# Reshaping a minibinder against a bacterial nucleotidyltransferase

The starting design is a 92-residue minibinder that lays its second helix and third strand across a mostly helical face of a bacterial nucleotidyltransferase.

Target sequence: MKKDPRVYLLHIRDALSCIERYTKKGEASFFSDEKTQDAVIYNLAIIGEAVKKLPKSLREEYASIPWKKIAGMRDVVIHDYDSTEIPKIWNVVHRDLPVLRETIEKLLEEHPSKE

Starting design: SEEEEEIDEEELEELERKFLEYLRELEELQREGRLEFEMRQEPEAIRLRARFIDPSNPEDPEVMDVPVPLEYAARYLVFPLRIMIKYARAAQ

Modelled complex:
């Protein structure tokens, strides 16, 4: 049974907020703190899962978002990552997530609660 | 390119083994006084919460509070458990 896409948009937004909180101290802090890295990577996996559950039509409407790259981040998490993956993680956080945040907020406005 | 299956049987069995192993480790760490851990099912999530015990600073314990949406729990519940174990062991 398919859920309202708003459910997945909210999962993405909440995970983005967690990542933003964990990375607030900046790049140097992120690269030096394994606990922060682990927490960010977990939330990226949640984003990747939720992105895969969004209807294709929504993803196609915002084709400037690298949906496949973002969804693929879950595979990094699932298959045990090592330190060589950390620069890739930071690249996604720094480059891709801010644009994703803007798009998610817009999509939430376009898909209001059905109450 | 197609809708893939979420988890095959072998992968699910391995995740279940890790889950039970990590719960056992967390229970042991709790018995040793290294953390206080709880797992609670909420309507839409499994909530994991840990308070990390630092005898030198008991009035400001670190808390990790992680909701895992039910839709992702089969695959992702093990991750916050592993993180909690790692952090509890690193705090000496």
């Amino acid at each position: 049974m398919k859920k309202d896409p708003r459910v997945y948009l909210l999962h993405i937004r909440d995970a983005l907020s967690c990542i933003e909180r964990y990375t607030k101290k900046g790049e140097a802090s992120f690269f030096s703190d394994e606990k922060t890295q682990d927490a960010v990577i977990y939330n990226l996996a949640i984003i990747g899962e939720a992105v895969k559950k969004l209807p294709k039509s929504l993803r196609e409407e915002y084709a400037s978002i690298p949906w496949k790259k973002i969804a693929g981040m879950r595979d990094v998490v699932i298959h045990d990552y090592d330190s060589t993956e950390i620069p890739k993680i930071w690249n996604v956080v720094h480059r891709d997530l801010p644009v994703l945040r803007e798009t998610i907020e817009k999509l939430l406005e376009e898909h209001p609660s059905k109450e | 390119s197609e809708e893939e299956e979420e988890i095959d049987e072998e992968e699910l069995e391995e995740l279940e083994r890790k889950f039970l192993e990590y719960l056992r480790e967390l229970e042991e760490l709790q018995r040793e006084g290294r953390l206080e851990f709880e797992m609670r099912q909420e309507p839409e999530a499994i909530r994991l919460r840990a308070r990390f015990i630092d005898p030198s600073n008991p009035e400001d314990p670190e808390v990790m509070d992680v909701p895992v949406p039910l839709e992702y729990a089969a695959r992702y519940l093990v991750f916050p458990l592993r993180i909690m174990i790692k952090y509890a062991r690193a705090a000496q």

In the middle of the interface, the binder's Tyr72 and Tyr76 rest on target Ile46 and Glu49, while its Val66 and Pro80 meet target Tyr42. Around them lie salt bridges, including those from binder Lys86 to target Glu34 and Asp38.

All structures and effects here come from computing and comparing models of the complex, not from measurement. Each step changes the binder and is judged against the current lead, the best design up to that point.

## Step 1. What do Arg75Trp and Arg82Ala do?

Prediction: The pair is computed to be unfavorable. In the starting design, binder Arg75 forms a salt bridge with target Glu49, and binder Arg82 forms one with target Asp80. Neither replacement is charged, which may explain the loss, but the variant cannot be placed reliably enough to read its contacts. The starting design remains the lead.

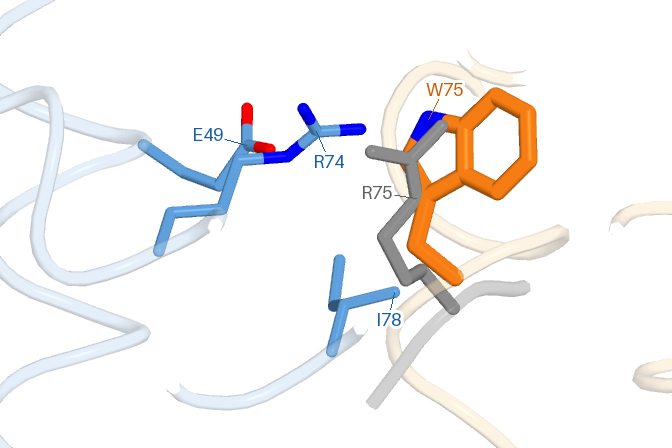
Arg75Trp, with the old side chain in gray, the new one in orange, and target Glu49, Arg74 and Ile78 in blue. Only one of the repeated predictions is pictured each time, with dashes for its possible hydrogen bonds; a bond that most other predictions lack is treated as absent in the text.

## Step 2. How do Glu71Ile and Met84Phe fare?

Prediction: The modelled interaction gets stronger, and both changes carry forward. Binder position 71 trades a salt bridge with target Lys3 and contact with target Tyr8 for packing against target His11 and Lys53. Elsewhere, binder Glu62 loses its bridge to target Lys35. Position 84 has no consistent target contact before or after. The new packing may help, as might an effect of Phe84 within the binder, but the two cannot be separated.

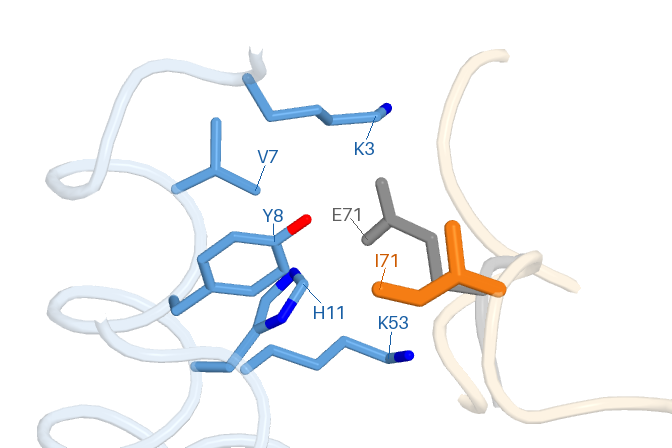
Glu71Ile beside target Lys3, Val7, Tyr8, His11 and Lys53.

## Step 3. What follows from Glu5Asp and Arg75Tyr?

Prediction: Predicted affinity is lower, so the current lead stays. Binder Arg75 lies against target Ile78, and binder Glu5 grazes target Arg74 from a loop. Neither replacement keeps a regular contact. Tyrosine does remove a positive charge from beside target Arg74, but any relief seems outweighed, perhaps because binder Pro69 and Ile71 also lose some packing.

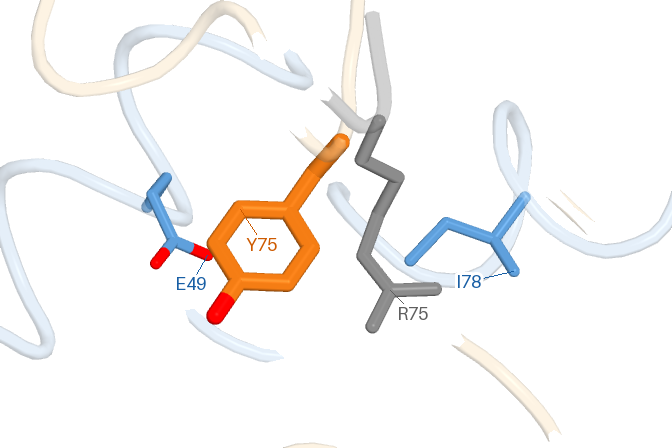
Arg75Tyr with target Glu49 and Ile78.

## Step 4. What happens with Val68Lys and Tyr87Arg?

Prediction: These changes are predicted to destabilize the complex severely, and both are dropped. In the current lead, Val68 only brushes target Tyr42, while Tyr87 leans on target Lys35. The variant has no dependable placement. Added positive charge, some of it near a target lysine, is a possible cause.

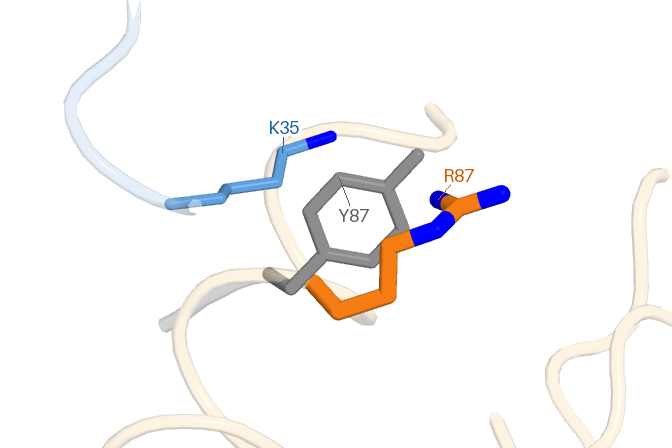
Tyr87Arg next to target Lys35.

## Step 5. What about Val68Leu and Pro69Thr?

Prediction: Predicted binding is weaker, and the lead is unchanged. On the binder's third strand, Leu68 skims target Tyr42 much as valine does. Thr69 gives up proline's packing on target His11 and makes only glancing contact with target Tyr42. That loss may be the cost, and new hydrogen bonds elsewhere, to target Tyr22 and Glu34, apparently do not repay it.

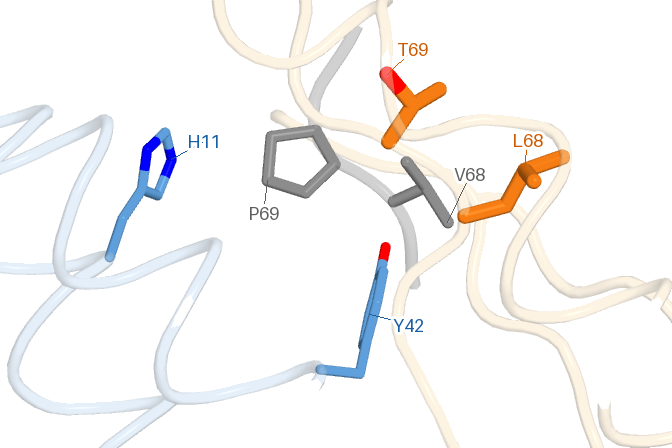
Val68Leu and Pro69Thr with target His11 and Tyr42.

## Step 6. How does the complex respond to Pro67Tyr and Arg75Asn?

Prediction: The modelled interaction gets much weaker, so neither change stays. Beforehand, binder Pro67 makes a backbone hydrogen bond to target Tyr42, and binder Arg75 reaches target Ile78. Afterward, the binder's position is too uncertain for contacts to explain the result. Replacing Arg75 again accompanies a setback, though always alongside another change.

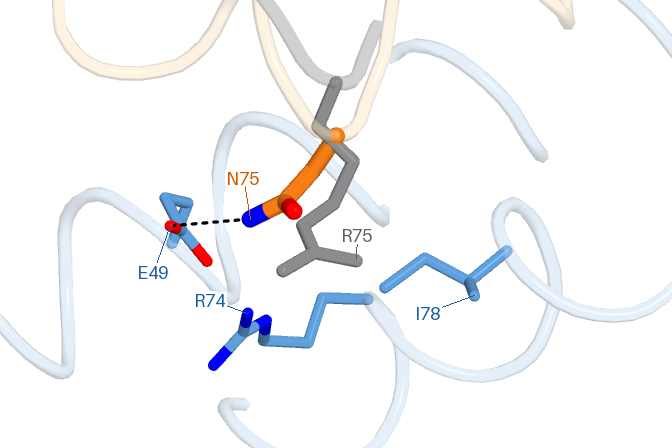
Arg75Asn among target Glu49, Arg74 and Ile78.

## Step 7. What is the effect of Tyr72Thr and Lys86Ser?

Prediction: This pair is computed to be highly unfavorable and is set aside. Binder Tyr72 hydrogen-bonds to target His11 and spreads over target Ile46, Glu49 and Lys53, while binder Lys86 pairs with target Glu34 and Asp38. No trustworthy arrangement emerges for the variant. Small hydroxyl side chains probably cannot replace a broad ring or a long, charged arm.

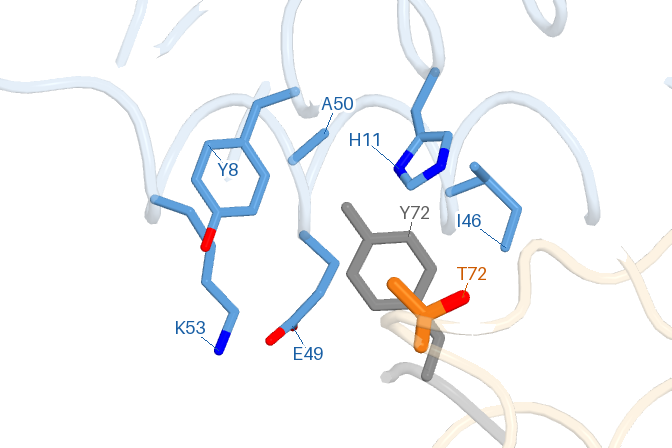
Tyr72Thr amid target Tyr8, His11, Ile46, Glu49, Ala50 and Lys53.

## Step 8. Where do Tyr76Asp and Pro80Val take the design?

Prediction: Predicted affinity is far lower, and the current lead holds. Binder Tyr76 contacts target Ala45 and Val77 and hydrogen-bonds to target Glu49, and binder Pro80 sits on target Tyr42. The variant's contacts cannot be trusted, but aspartate would remove a ring and bring negative charge near target Glu49, a plausible mismatch.

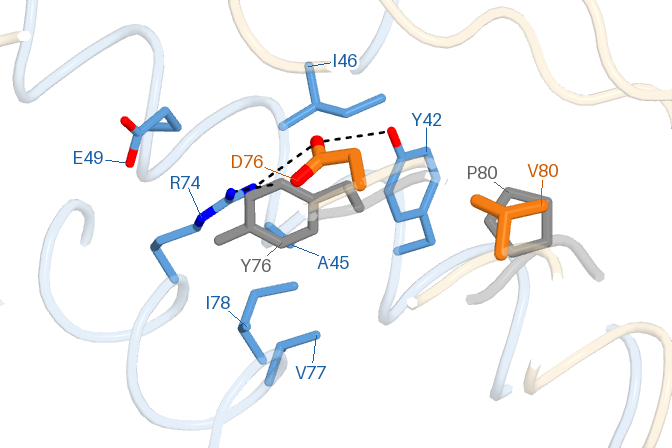
Tyr76Asp and Pro80Val facing target residues including Tyr42, Ala45, Glu49 and Val77.

## Step 9. What do Tyr76Phe and Tyr87Arg bring?

Prediction: Together they are predicted to destabilize the complex, so they are not kept. Binder Phe76 packs against target Tyr42, Ala45, Ile46 and Glu49 but lacks the hydroxyl that bonds to that glutamate. Binder Arg87 touches target Lys35, as tyrosine does. The whole binder also shifts, gaining salt bridges while losing some packing at its positions 71, 72 and 75, so the missing hydroxyl is only one candidate cause.

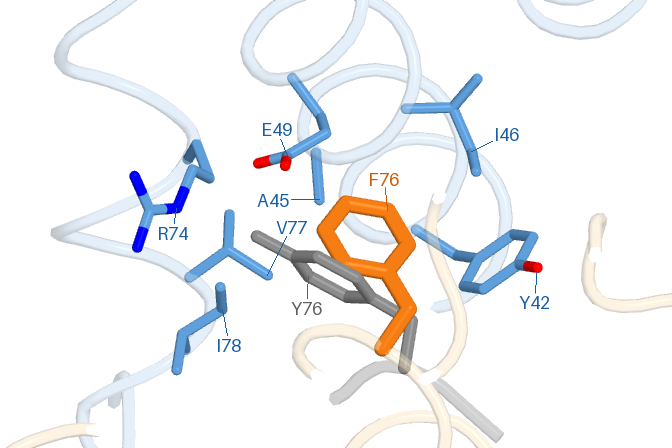
Tyr76Phe with nearby target residues, including Tyr42, Ala45, Ile46 and Glu49.

## Step 10. How do Ile83Lys and Lys86Phe play out?

Prediction: Predicted binding is much weaker, and the pair is discarded. In the current lead, Ile83 rests against target Asp38, and Lys86 bridges target Glu34 and Asp38. The changes exchange the order of nonpolar and positive side chains along the helix. The original order may fit this acidic patch better, though the variant yields no reliable geometry to check.

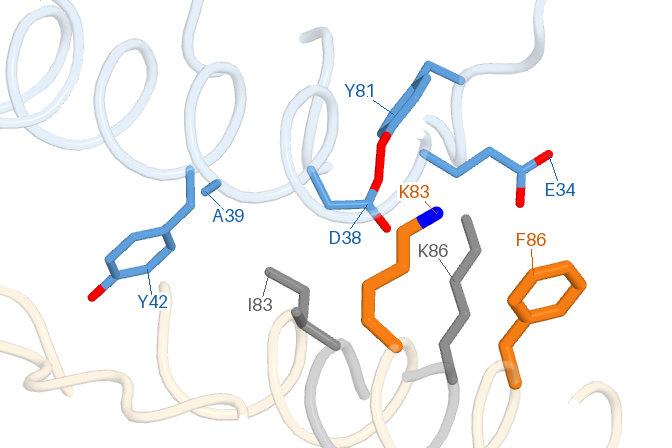
Ile83Lys and Lys86Phe opposite target Glu34, Asp38, Ala39, Tyr42 and Tyr81.

## Step 11. What comes of Tyr72Phe and Tyr87His?

Prediction: Predicted affinity is higher, making this the current lead. Binder Phe72 loses the hydrogen bond to target His11 but keeps a ring in place, against target Tyr8, Glu49, Ala50 and Lys53. Binder His87 retains contact with target Lys35, adds target Glu34 and hydrogen-bonds to target Asp38. The binder's Phe52 and Glu62 also settle against target Lys35, while some packing elsewhere is lost. A compact polar ring plausibly suits the acidic patch, but either change could supply the gain.

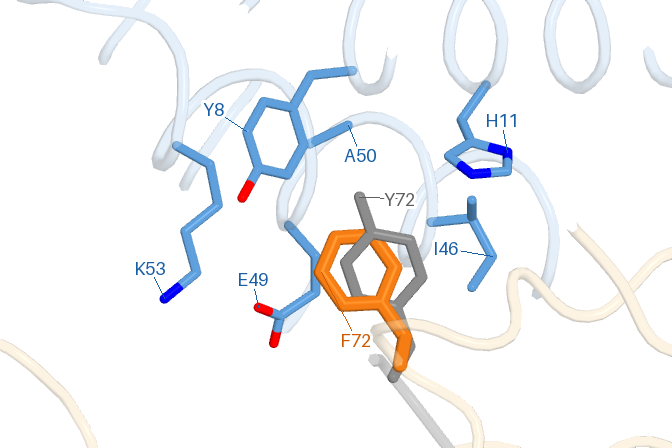
Tyr72Phe surrounded by target Tyr8, His11, Ile46, Glu49, Ala50 and Lys53.

## Step 12. What does His87Arg do alone?

Prediction: The change is computed to be unfavorable, so histidine stays. Arginine still touches target Lys35 but loses the packing on target Glu34 and the hydrogen bond to target Asp38. Binder Phe52 also parts from target Lys35. This isolated change suggests that histidine's fit matters more here than a full positive charge.

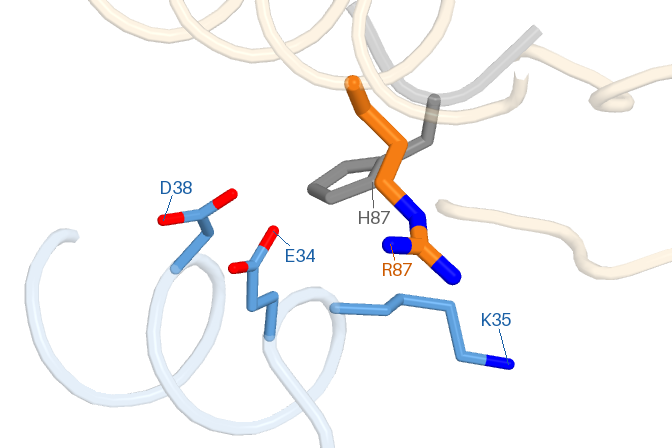
His87Arg beside target Glu34, Lys35 and Asp38.

## Step 13. What if Pro80Val accompanies His87Arg?

Prediction: The modelled interaction gets weaker, leaving the lead as it is. This time binder Arg87 forms salt bridges with target Glu34 and Asp38, and binder Val80 meets target Tyr42 as proline does. However, binder Phe72 loses contact with target Lys53, and binder Arg82 loses its bridge to target Asp80. Local gains may be outweighed by losses elsewhere.

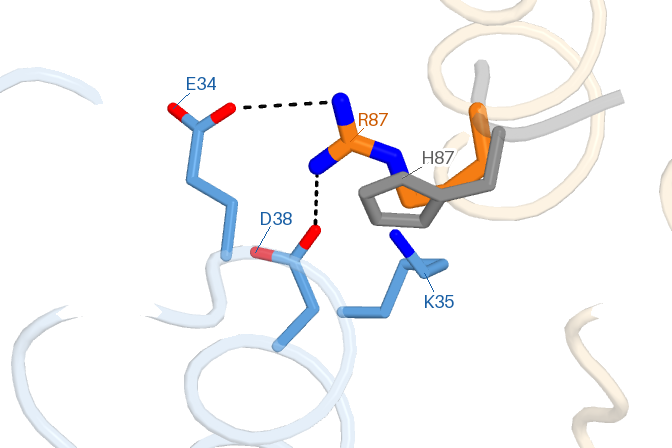
His87Arg in this variant, with target Glu34, Lys35 and Asp38.

## Step 14. How does Pro69Asn fare?

Prediction: It is predicted to destabilize the complex greatly and is dropped. Binder Pro69 nestles against target His11 and Ile46, whereas the asparagine variant has no credible placement. Together with the threonine in step 5, this suggests that the site favors proline's nonpolar ring, its backbone constraint, or both.

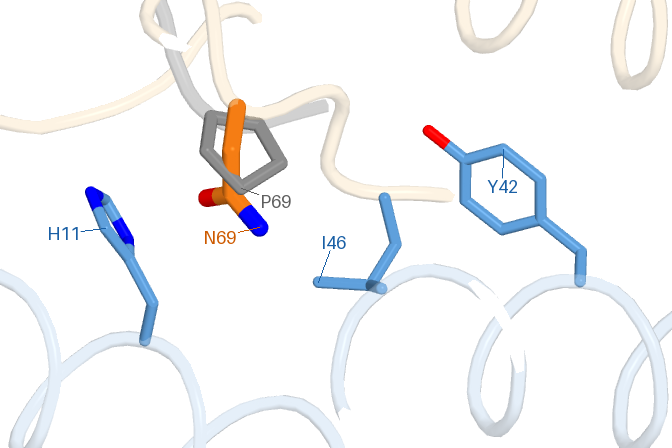
Pro69Asn near target His11, Tyr42 and Ile46.

## Step 15. What happens with Ile83Arg?

Prediction: Predicted binding is weaker, and isoleucine remains. Where isoleucine simply rests on target Asp38, arginine adds salt bridges to target Glu34 and Asp38 and a hydrogen bond to target Tyr81. Meanwhile, binder Lys86 loses its own bridge to that aspartate, and binder Tyr76 loses contact with target Tyr42. The arginine may be competing with its neighbor for the same acidic partners.

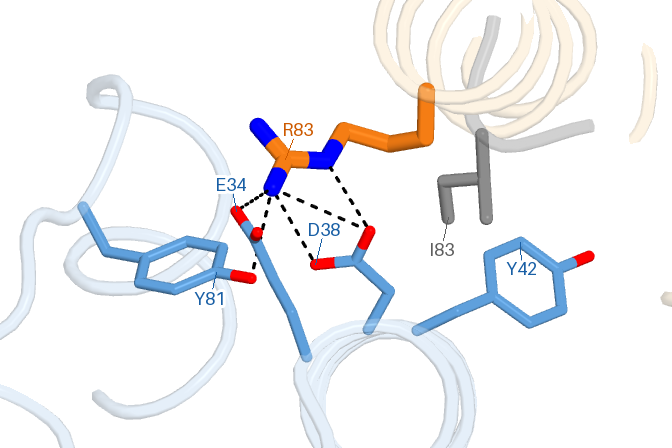
Ile83Arg with target Glu34, Asp38, Tyr42 and Tyr81.

## Step 16. What is the effect of Asp65Glu and Lys86Arg?

Prediction: Predicted affinity is about the same, so the current lead is retained. Binder position 65 bonds to target Tyr22 through its backbone, which either residue can do. Binder Arg86 keeps the salt bridge to target Asp38 but not the one to target Glu34. Preserving both charges may be why the pair is tolerated.

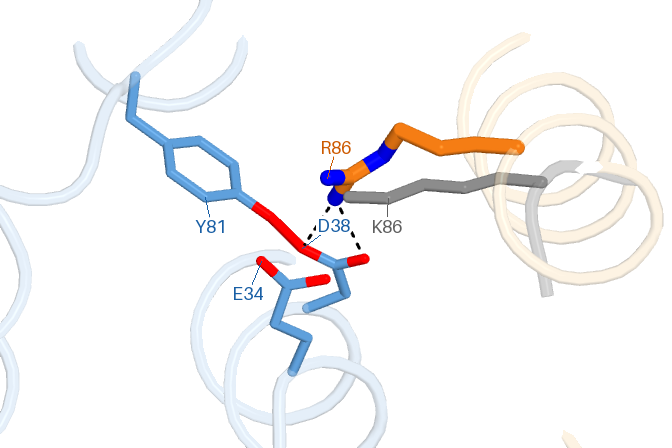
Lys86Arg alongside target Glu34, Asp38 and Tyr81.

## Step 17. What follows from Glu44Asn?

Prediction: The modelled interaction is essentially unchanged, and the change is not adopted. From a binder loop, Glu44 just reaches target Val7 and His11, and asparagine grazes only the histidine. So marginal a contact probably contributes little either way.

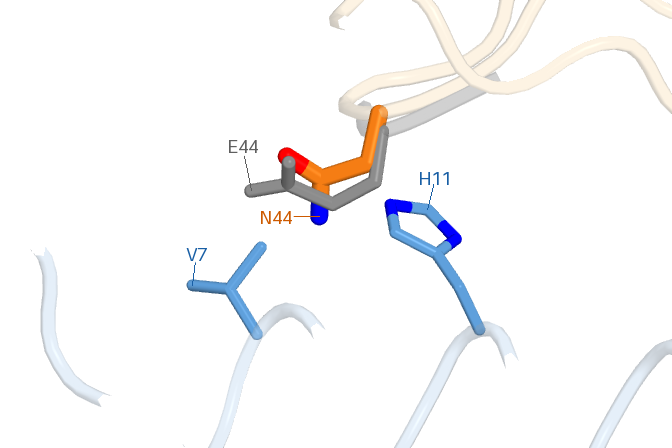
Glu44Asn near target Val7 and His11.

## Step 18. What does Pro67Thr do?

Prediction: It is predicted to stabilize the complex and joins the current lead. On the third strand, binder Pro67 touches target Cys18 and makes a backbone hydrogen bond to target Tyr42, while threonine only brushes that tyrosine. These contacts do not explain the gain. Threonine generally suits strands better than proline, so the benefit may lie in the binder's own structure.

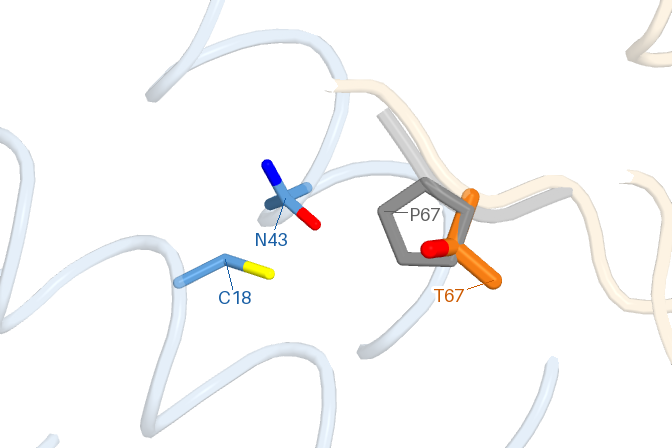
Pro67Thr with target Cys18 and Asn43.

## The resulting design

The best design overall carries Pro67Thr, Glu71Ile, Tyr72Phe, Met84Phe and Tyr87His. Its predicted binding is far stronger than the starting design's, and its interface is modelled with confidence.

Final sequence: SEEEEEIDEEELEELERKFLEYLRELEELQREGRLEFEMRQEPEAIRLRARFIDPSNPEDPEVMDVTVPLIFAARYLVFPLRIFIKHARAAQ

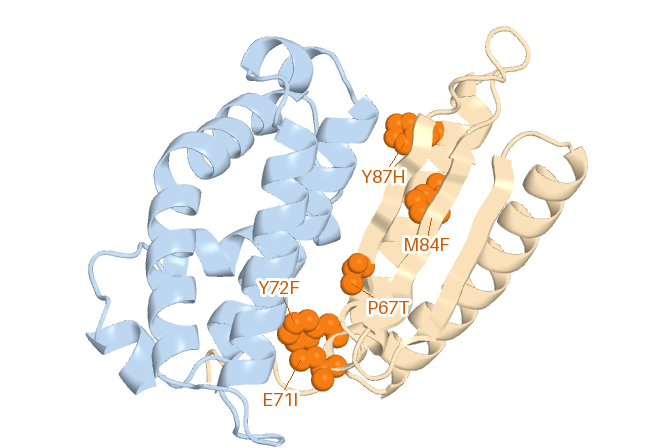
The whole final complex, with the target in pale blue, the binder in pale orange and side chains that differ from the start as orange spheres.

## What this target wants from a binder

The predictions favor an aromatic center on the binder's second helix. Binder Phe72 and Tyr76 cover target Ile46 and Glu49, and binder Phe79 and Pro80 meet target Tyr42. The hydroxyl appears dispensable at position 72 but may be useful at 76. Nearby, the favored binder has proline at 69 and threonine at 67, plus Ile71 and Phe84, which are supported only as a pair.

Facing target Glu34, Lys35 and Asp38, the predictions favor nonpolar isoleucine at binder position 83, a positive side chain at 86 and histidine at 87. They disfavor arginine at 83 or 87, even when it forms new salt bridges.

They also argue against small polar residues at binder position 69 and, on the evidence of paired changes, against removing the rings at 72 and 76 or replacing Arg75. Across this surface, keeping the central packing intact is expected to serve a binder better than adding charge.